# A minibinder for a Streptomyces winged helix-turn-helix regulator

The target was a winged helix-turn-helix transcriptional regulator from an unclassified Streptomyces, possibly just one domain of it. Its site comprised a long N-terminal helix, the neighbouring helical turns, and a loop leading into a further helix.

Target sequence: MPEEVEEARRQMCRVLTTISGRWKMEILRLLNERTHRFGEFRHEIPQVTQHMLTKQLRELESDGLMDRTVYAEVSPRVESTLTDKARSP

Starting binder, 91 residues: MSMEEILKRIFEAVLKVKSKEDEEKLLEEIKDPYFRALAKALISYAQIDDDEGGFNKENIIAYLEKKKAEEKDPEYRLGYQILIEVLEEIL

Modelled complex:
């Protein structure tokens, strides 16, 4: 039983890590085409949840692969753009 | 089919759950009580919204700890415990 629980933990860790990596690659592919807003990502990757998308975007920004621009408006607007680092051939 | 592939398919199905009826249908389709417990925990994780602080680690963990504490079924509680431990490691 403890051995089976530990194996399940390891497999779940791998699955969640793999799926997160797949989403990051899809986000980078979309940004290679053009700038996107948060809602546009949700339309292009409809299976991703709001908090999971937020997490992926923050990680990409933290890794230097994406910039976020906040436009000062009544309702703040945020656009995401690929960095030169992420545009490597 | 490996445990990893089964869990991947389960998580993909979890992401399509939009209603309580969707959840009940999915959980009924999973016959293995262990995978069913993991699926229930994953549904809760996938459905965290911004009002519950779903964009930072501490709030995600706190929410899932609350869900675990509310759960009376020991197998579903174990599912939450496993997910929490995984998220502590990878978030």
């Amino acid at each position: 039983m403890p051995e089976e629980v530990e194996e399940a933990r390891r497999q779940m860790c791998r699955v969640l890590t793999t799926i997160s990596g797949r989403w990051k690659m899809e986000i980078l592919r979309l940004l290679n085409e053009r700038t996107h807003r948060f809602g546009e990502f949700r339309h292009e990757i409809p299976q991703v949840t709001q908090h999971m998308l937020t997490k992926q975007l923050r990680e990409l920004e933290s890794d230097g692969l994406m910039d976020r621009t906040v436009y000062a408006e009544v309702s703040p607007r945020v656009e995401s753009t690929l960095t030169d680092k992420a545009r490597s051939p | 089919m490996s445990m990893e592939e089964i869990l991947k398919r389960i998580f993909e199905a979890v992401l399509k759950v939009k209603s309580k009826e969707d959840e009940e249908k999915l959980l009924e389709e999973i016959k293995d009580p262990y995978f069913r417990a993991l699926a229930k925990a994953l549904i809760s994780y996938a459905q965290i919204d911004d009002d519950e602080g779903g964009f930072n680690k501490e709030n995600i963990i706190a929410y899932l700890e609350k869900k675990k504490a509310e759960e009376k079924d020991p197998e579903y509680r174990l599912g939450y415990q496993i997910l929490i431990e995984v998220l502590e490691e990878i978030l």

Initially, binder helices 1, 3 and 5 surrounded target M12, while the end of helix 3 and the following loop lay against target Q50, H51 and R58. All structures and effects on binding here were computed, not measured. Each design added substitutions to the best binder so far, called the template.

## Helix 3 and its loop

The combination L42Y, A46H and G54K was a predicted loss for binding. Binder L42 had rested on target M12, while A46 and G54 only grazed the region around target H51. The variant could not be placed reliably. Three larger side chains may have crowded the interface, but none could be blamed individually.

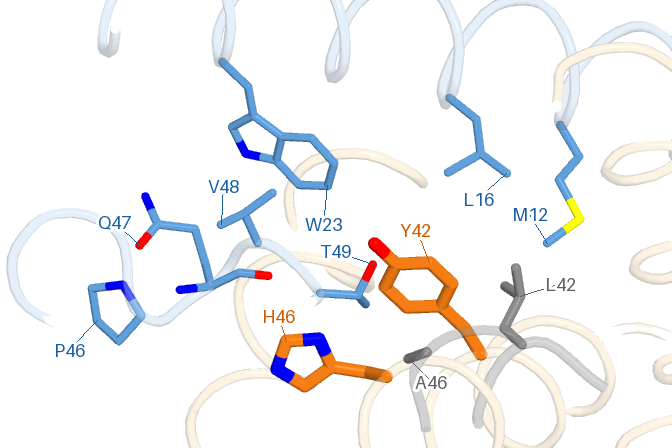
A46H and L42Y near target M12, W23 and T49, with old side chains gray, new ones orange and target residues blue. Here and below, any dashes link polar atoms that lie close in one sampled model; only those that persist from model to model count as bonds in the text.

## Helix 1 and the Q50 contact

E4F yielded a far tighter binder in the prediction and became the template. The glutamate had formed a salt bridge with target R14 and touched V15. Phenylalanine lay against both and reached target T18, while binder F11 gained contact with V15. An aromatic ring can cover a valine and the aliphatic stem of an arginine, and that burial was probably worth more than an exposed ion pair.

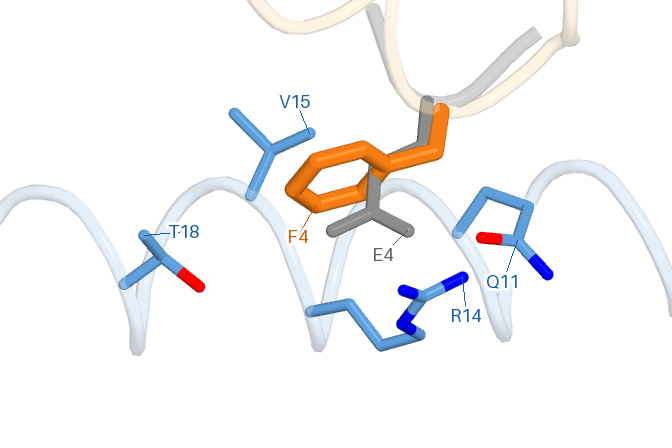
E4F beside target Q11, R14, V15 and T18.

D50K rendered the modelled binder much less potent. The aspartate had packed and hydrogen-bonded against target Q50, whereas lysine found no lasting partner. Binder L7 also left target M12, and a new salt bridge from binder E85 to target R9 did not compensate. The loop seemed to benefit from a short hydrogen-bond acceptor here.

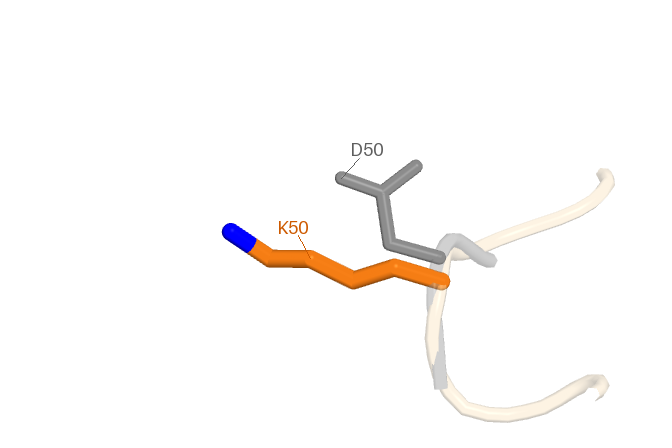
D50K, with the old binder laid onto the new pose and no target residue close enough to draw.

After F11L, the binder showed a loss in computed affinity. Leucine kept the contacts with target V15, L16 and I19 but lost W23 and M52. Greasiness alone was apparently insufficient, since the larger ring had spanned more of this hydrophobic patch.

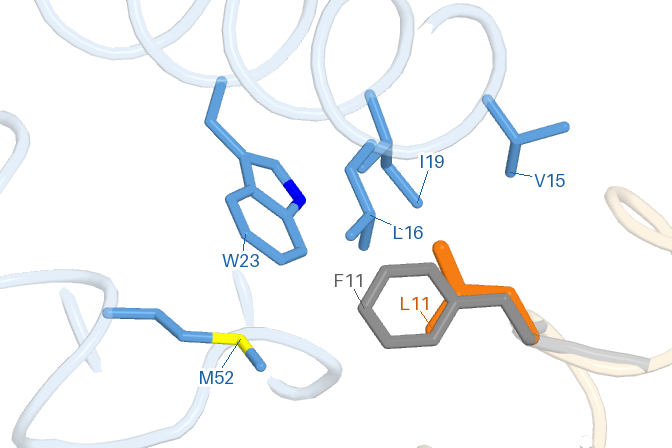
F11L among target V15, L16, I19, W23 and M52.

## Helix 5 against M12 and C13

V86A seemed binding-neutral in the model and was not kept. Alanine still touched target M12 and C13 but gave up R9. Meanwhile binder Y45, I82 and E85 picked up target L16, A8 and R9, respectively, which may have offset the smaller side chain.

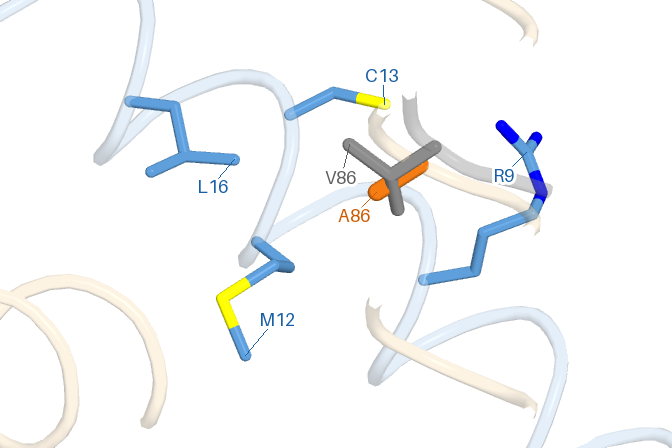
V86A near target R9, M12, C13 and L16.

## The patch around W23

Swapped into the template, L15F, I48L and F55Y severely impaired predicted binding. Binder F15 kept target W23 and Q47 but traded M52 for T49. In the binder loop, L48 stayed on target H51, while Y55 left that histidine and only brushed T54 and R58. Binder L7 and D50 also lost their packing on target M12 and Q50, suggesting a wider disturbance that no single substitution could be shown to cause.

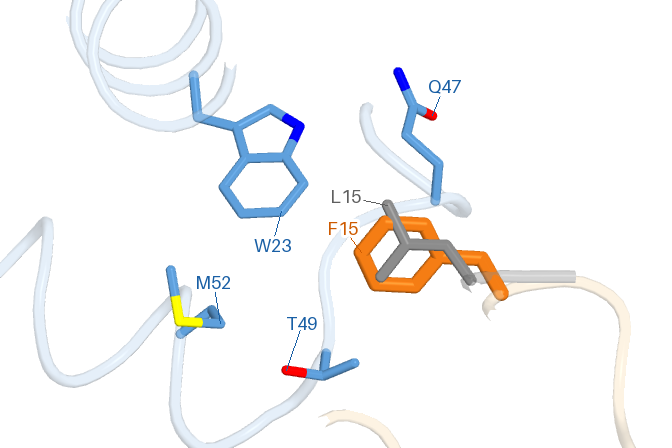
L15F beside target W23, Q47, T49 and M52.

Together, M3K, F11Q and Y45H were a large predicted loss for binding, with no trustworthy placement on the target. Binder M3 had covered target E7, A8 and Q11, F11 had filled the hydrophobic patch, and Y45 had engaged target H51 and M52. All three replacements were more polar, and an amide at position 11 was plausibly a poor match for its nonpolar surroundings.

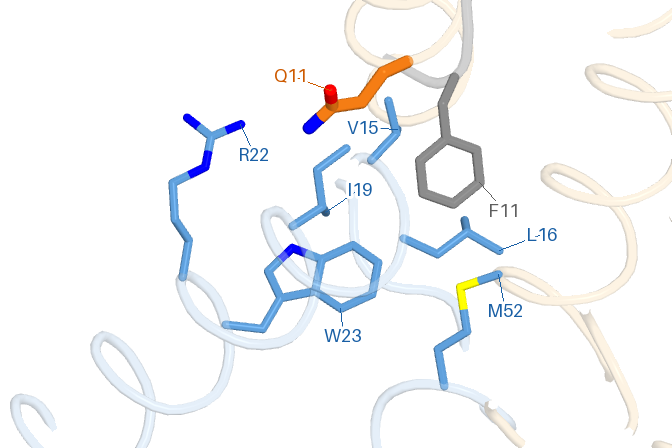
F11Q, laid onto the earlier design's pose, near target V15, L16, I19, W23 and M52.

L15R alone was predicted to yield a far looser binder. Leucine had nestled against target W23, Q47 and M52, and with arginine the binding mode became uncertain. A long, charged side chain was probably hard to accommodate against the tryptophan and methionine.

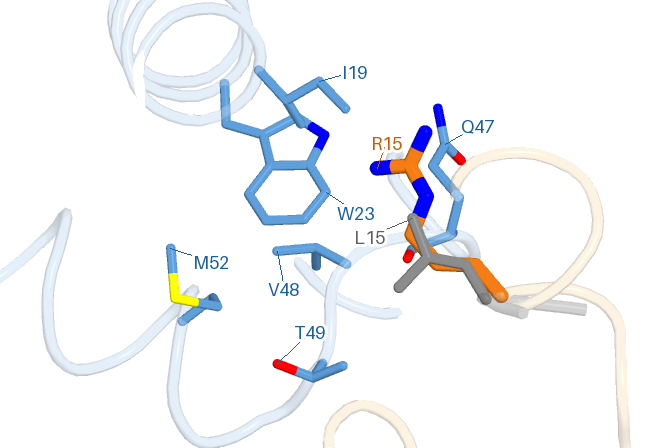
L15R near target W23, Q47 and M52.

## Contacts along the long target helix

L7F, L15Q and F55W rendered the binder far less potent in the calculation. The original residues had packed against target Q11 and M12, the W23 patch, and H51, respectively. No dependable complex emerged, so extra bulk at positions 7 and 55 could not be separated from added polarity at 15.

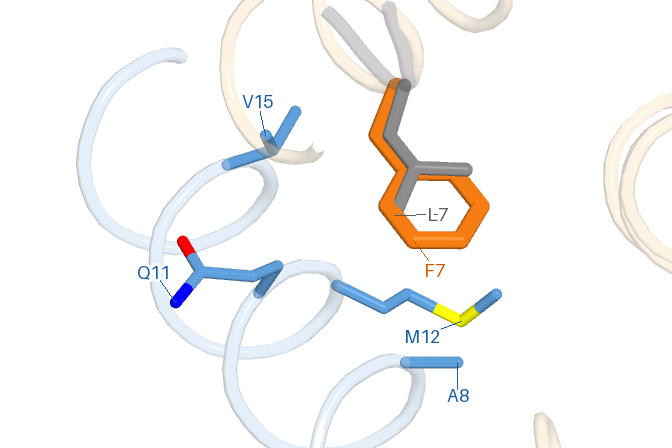
L7F beside target A8, Q11, M12 and V15.

After K8W, L83R and E89D, predicted affinity fell steeply, and again the pose was unresolved. Binder K8 had touched target V15 close to the like-charged R22, L83 had packed on target M12, and E89 had paired with target R9. Putting a charge against the methionine was a plausible culprit, though the bulky tryptophan or the shortened acid could also have mattered.

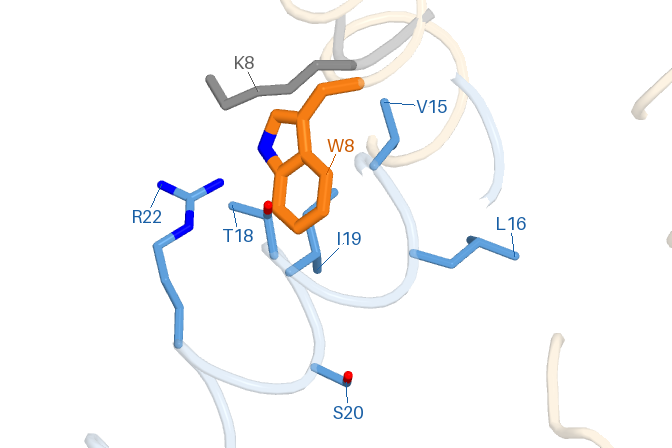
K8W, laid onto the earlier design's pose, near target V15, I19 and R22.

L7Q, K8I and I48L seemed to hurt modelled binding badly. Binder I8 removed the charge near target R22 and packed on V15 and I19, while L48 kept target H51. Binder Q7, however, held only target Q11 and let go of M12. That lost hydrophobic contact was the most obvious cost, although it was not isolated.

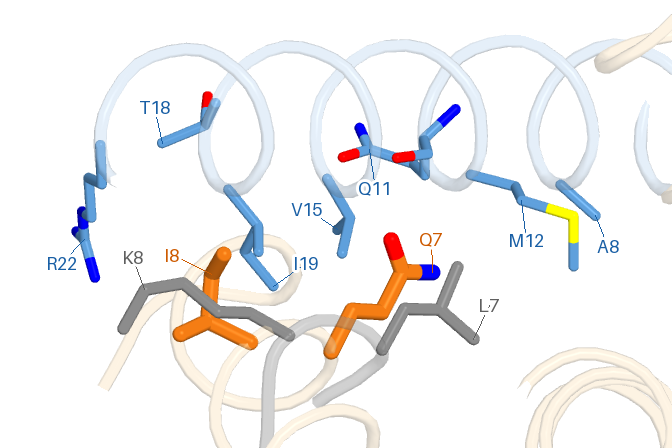
K8I and L7Q along target Q11, M12, V15, I19 and R22.

Swapped in together, K8L, F55E and E85S boosted predicted binding, and this design became the template. Binder L8 covered target V15 and I19 without lysine's repulsion from R22. Binder E55 moved off target H51 to pack on T54 and R58, forming a salt bridge with the arginine. Binder S85 settled against target R9, which the glutamate had only skimmed, and binder Y34 hydrogen-bonded to the backbone of target E4. Better packing and charge matching both looked helpful, but the credit belonged to the set.

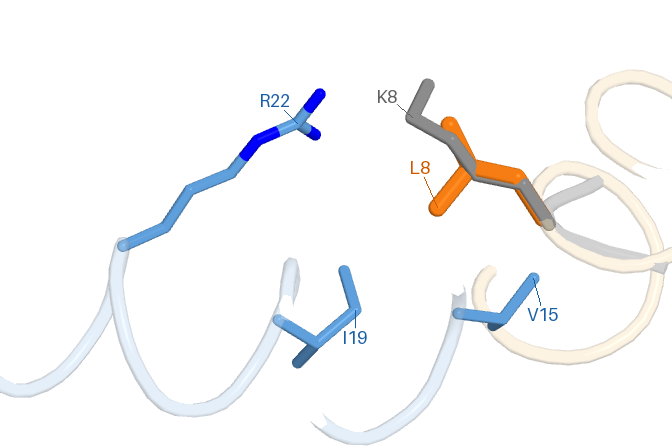
K8L beside target V15, I19 and R22.

The set F4T, L15K and L87M was a large computed loss for binding and left no credible pose. Binder F4 had covered target R14, V15 and T18, L15 had touched target W23, and L87 had hardly reached target L16. Removing the ring and placing another long cation at position 15 were both likely liabilities, given the earlier single substitutions.

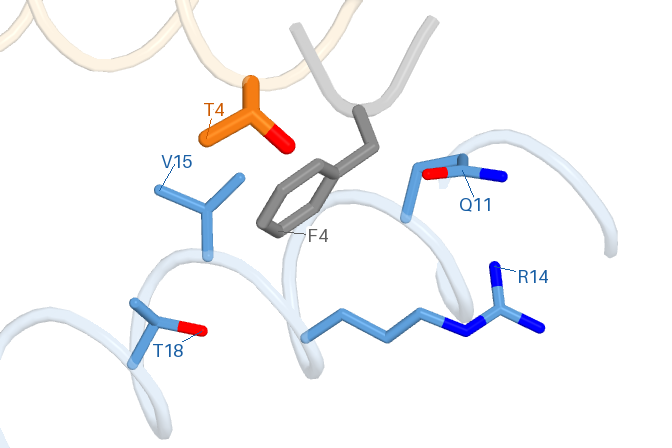
F4T near target Q11, R14, V15 and T18.

## The loop at Q50 and H51

A46G, D50N and G54A yielded a looser binder in the model. Binder position 46 remained marginal to the interface. Binder N50 still packed on target Q50 but lost the hydrogen bond, and A54 lost the backbone hydrogen bond that glycine had made to target H51 in this template. Aspartate's charge and glycine's conformational freedom may both have supported those bonds.

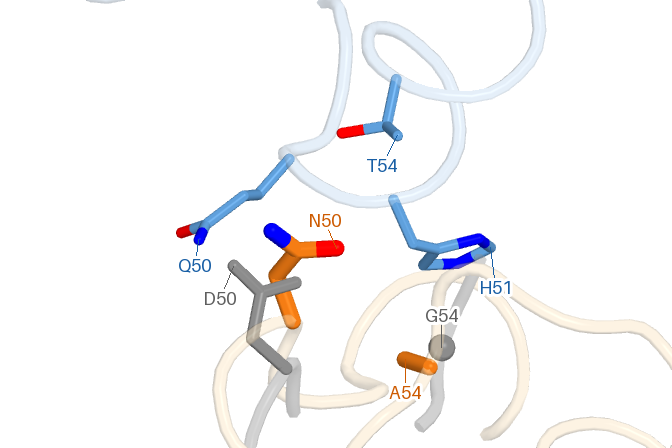
D50N and G54A beside target Q50, H51 and T54.

## The flanks of the interface

F4E, L8K and I48F rendered the binder much less potent by prediction. Binder E4 regained its salt bridge with target R14 but lost T18, and K8 abandoned target V15 and I19 while bringing positive charge back near R22. Binder M3 and F11 shed contacts too. New contacts from binder F48, L15 and G53 to target H51, Q47 and T54, respectively, did not make up the difference, consistent with a preference for hydrophobic cover around target V15.

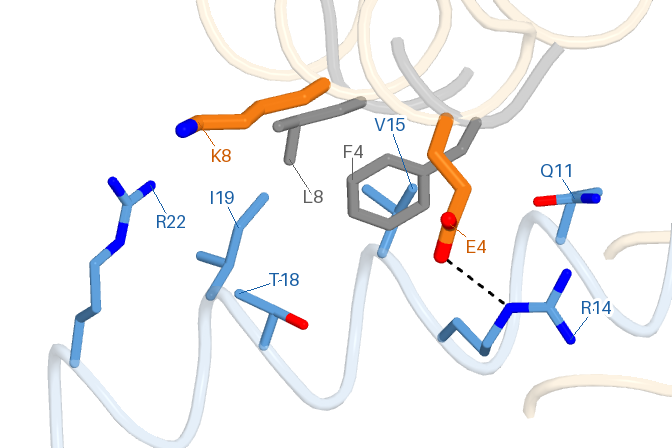
F4E and L8K along target R14, V15, T18, I19 and R22.

After L15T, V86A and L91R, the binder showed a gain in predicted affinity, and all three were kept. The compact binder T15 touched target Q47 as well as W23, so this position could tolerate some polarity. Binder A86 again kept target M12 and C13 while releasing R9. Binder R91 left target K55 to pack on E59 and form a salt bridge with D63, despite lying near the like-charged K24. Binder A46 gained a backbone hydrogen bond to target T49, and I60 and L87 packed on target H51 and L16. Since V86A had been neutral on an earlier template, the other two were likelier contributors, though neither was tested alone.

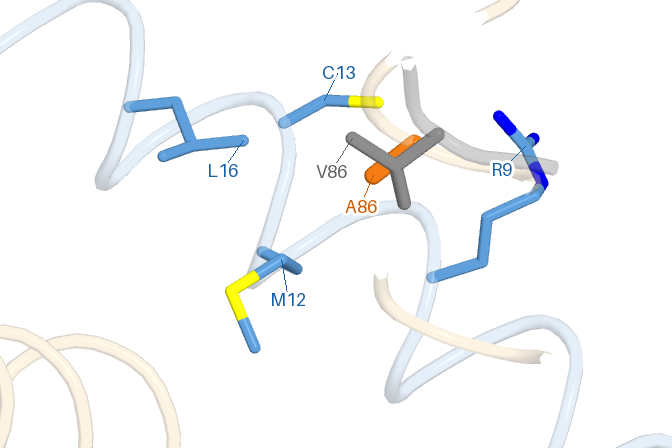
V86A beside target R9, M12, C13 and L16.

## The whole interface

That last design was the best overall, with a confidently modelled interface and far stronger predicted binding than the start. It carried E4F, K8L, L15T, F55E, E85S, V86A and L91R.

Final binder: MSMFEILLRIFEAVTKVKSKEDEEKLLEEIKDPYFRALAKALISYAQIDDDEGGENKENIIAYLEKKKAEEKDPEYRLGYQILISALEEIR

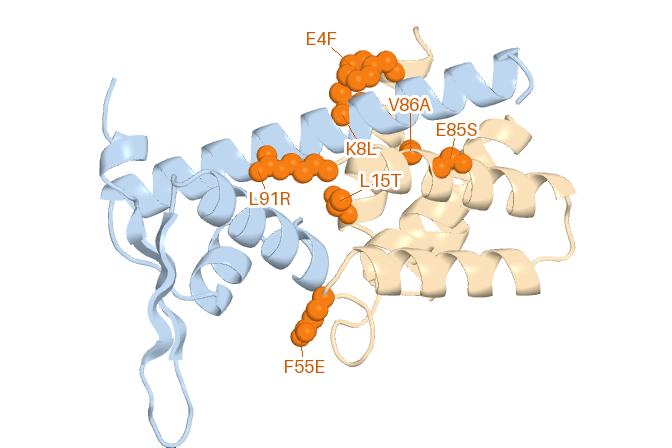
The final complex, with the target pale blue, the binder pale orange and side chains that differ from the start as orange spheres.

The predictions favored broad hydrophobic cover of the long target helix. The clearest evidence was for phenylalanine at binder position 4, over target R14, V15 and T18, and at 11, over V15, L16, I19 and M52. Combined substitutions also supported leucine at binder position 8, against target V15 and I19, and retention of binder L7, L42 and L83 around target M12. Binder position 86 accepted valine or alanine, and position 15 accommodated leucine or threonine beside target W23.

Around that core, the predictions favored aspartate at binder position 50 for target Q50, with Y45 and G54 retained near target H51. The best model also paired binder E12, E89 and R91 with target R22, R9 and D63, although none of these salt bridges was tested in isolation. Binder E55 ended with a backbone hydrogen bond to target R58 in place of its earlier salt bridge. The things to avoid, by these calculations, were a long cation at binder position 15 or 50, a smaller side chain at 11, and probably polar or charged replacements in the packing around target M12 and V15.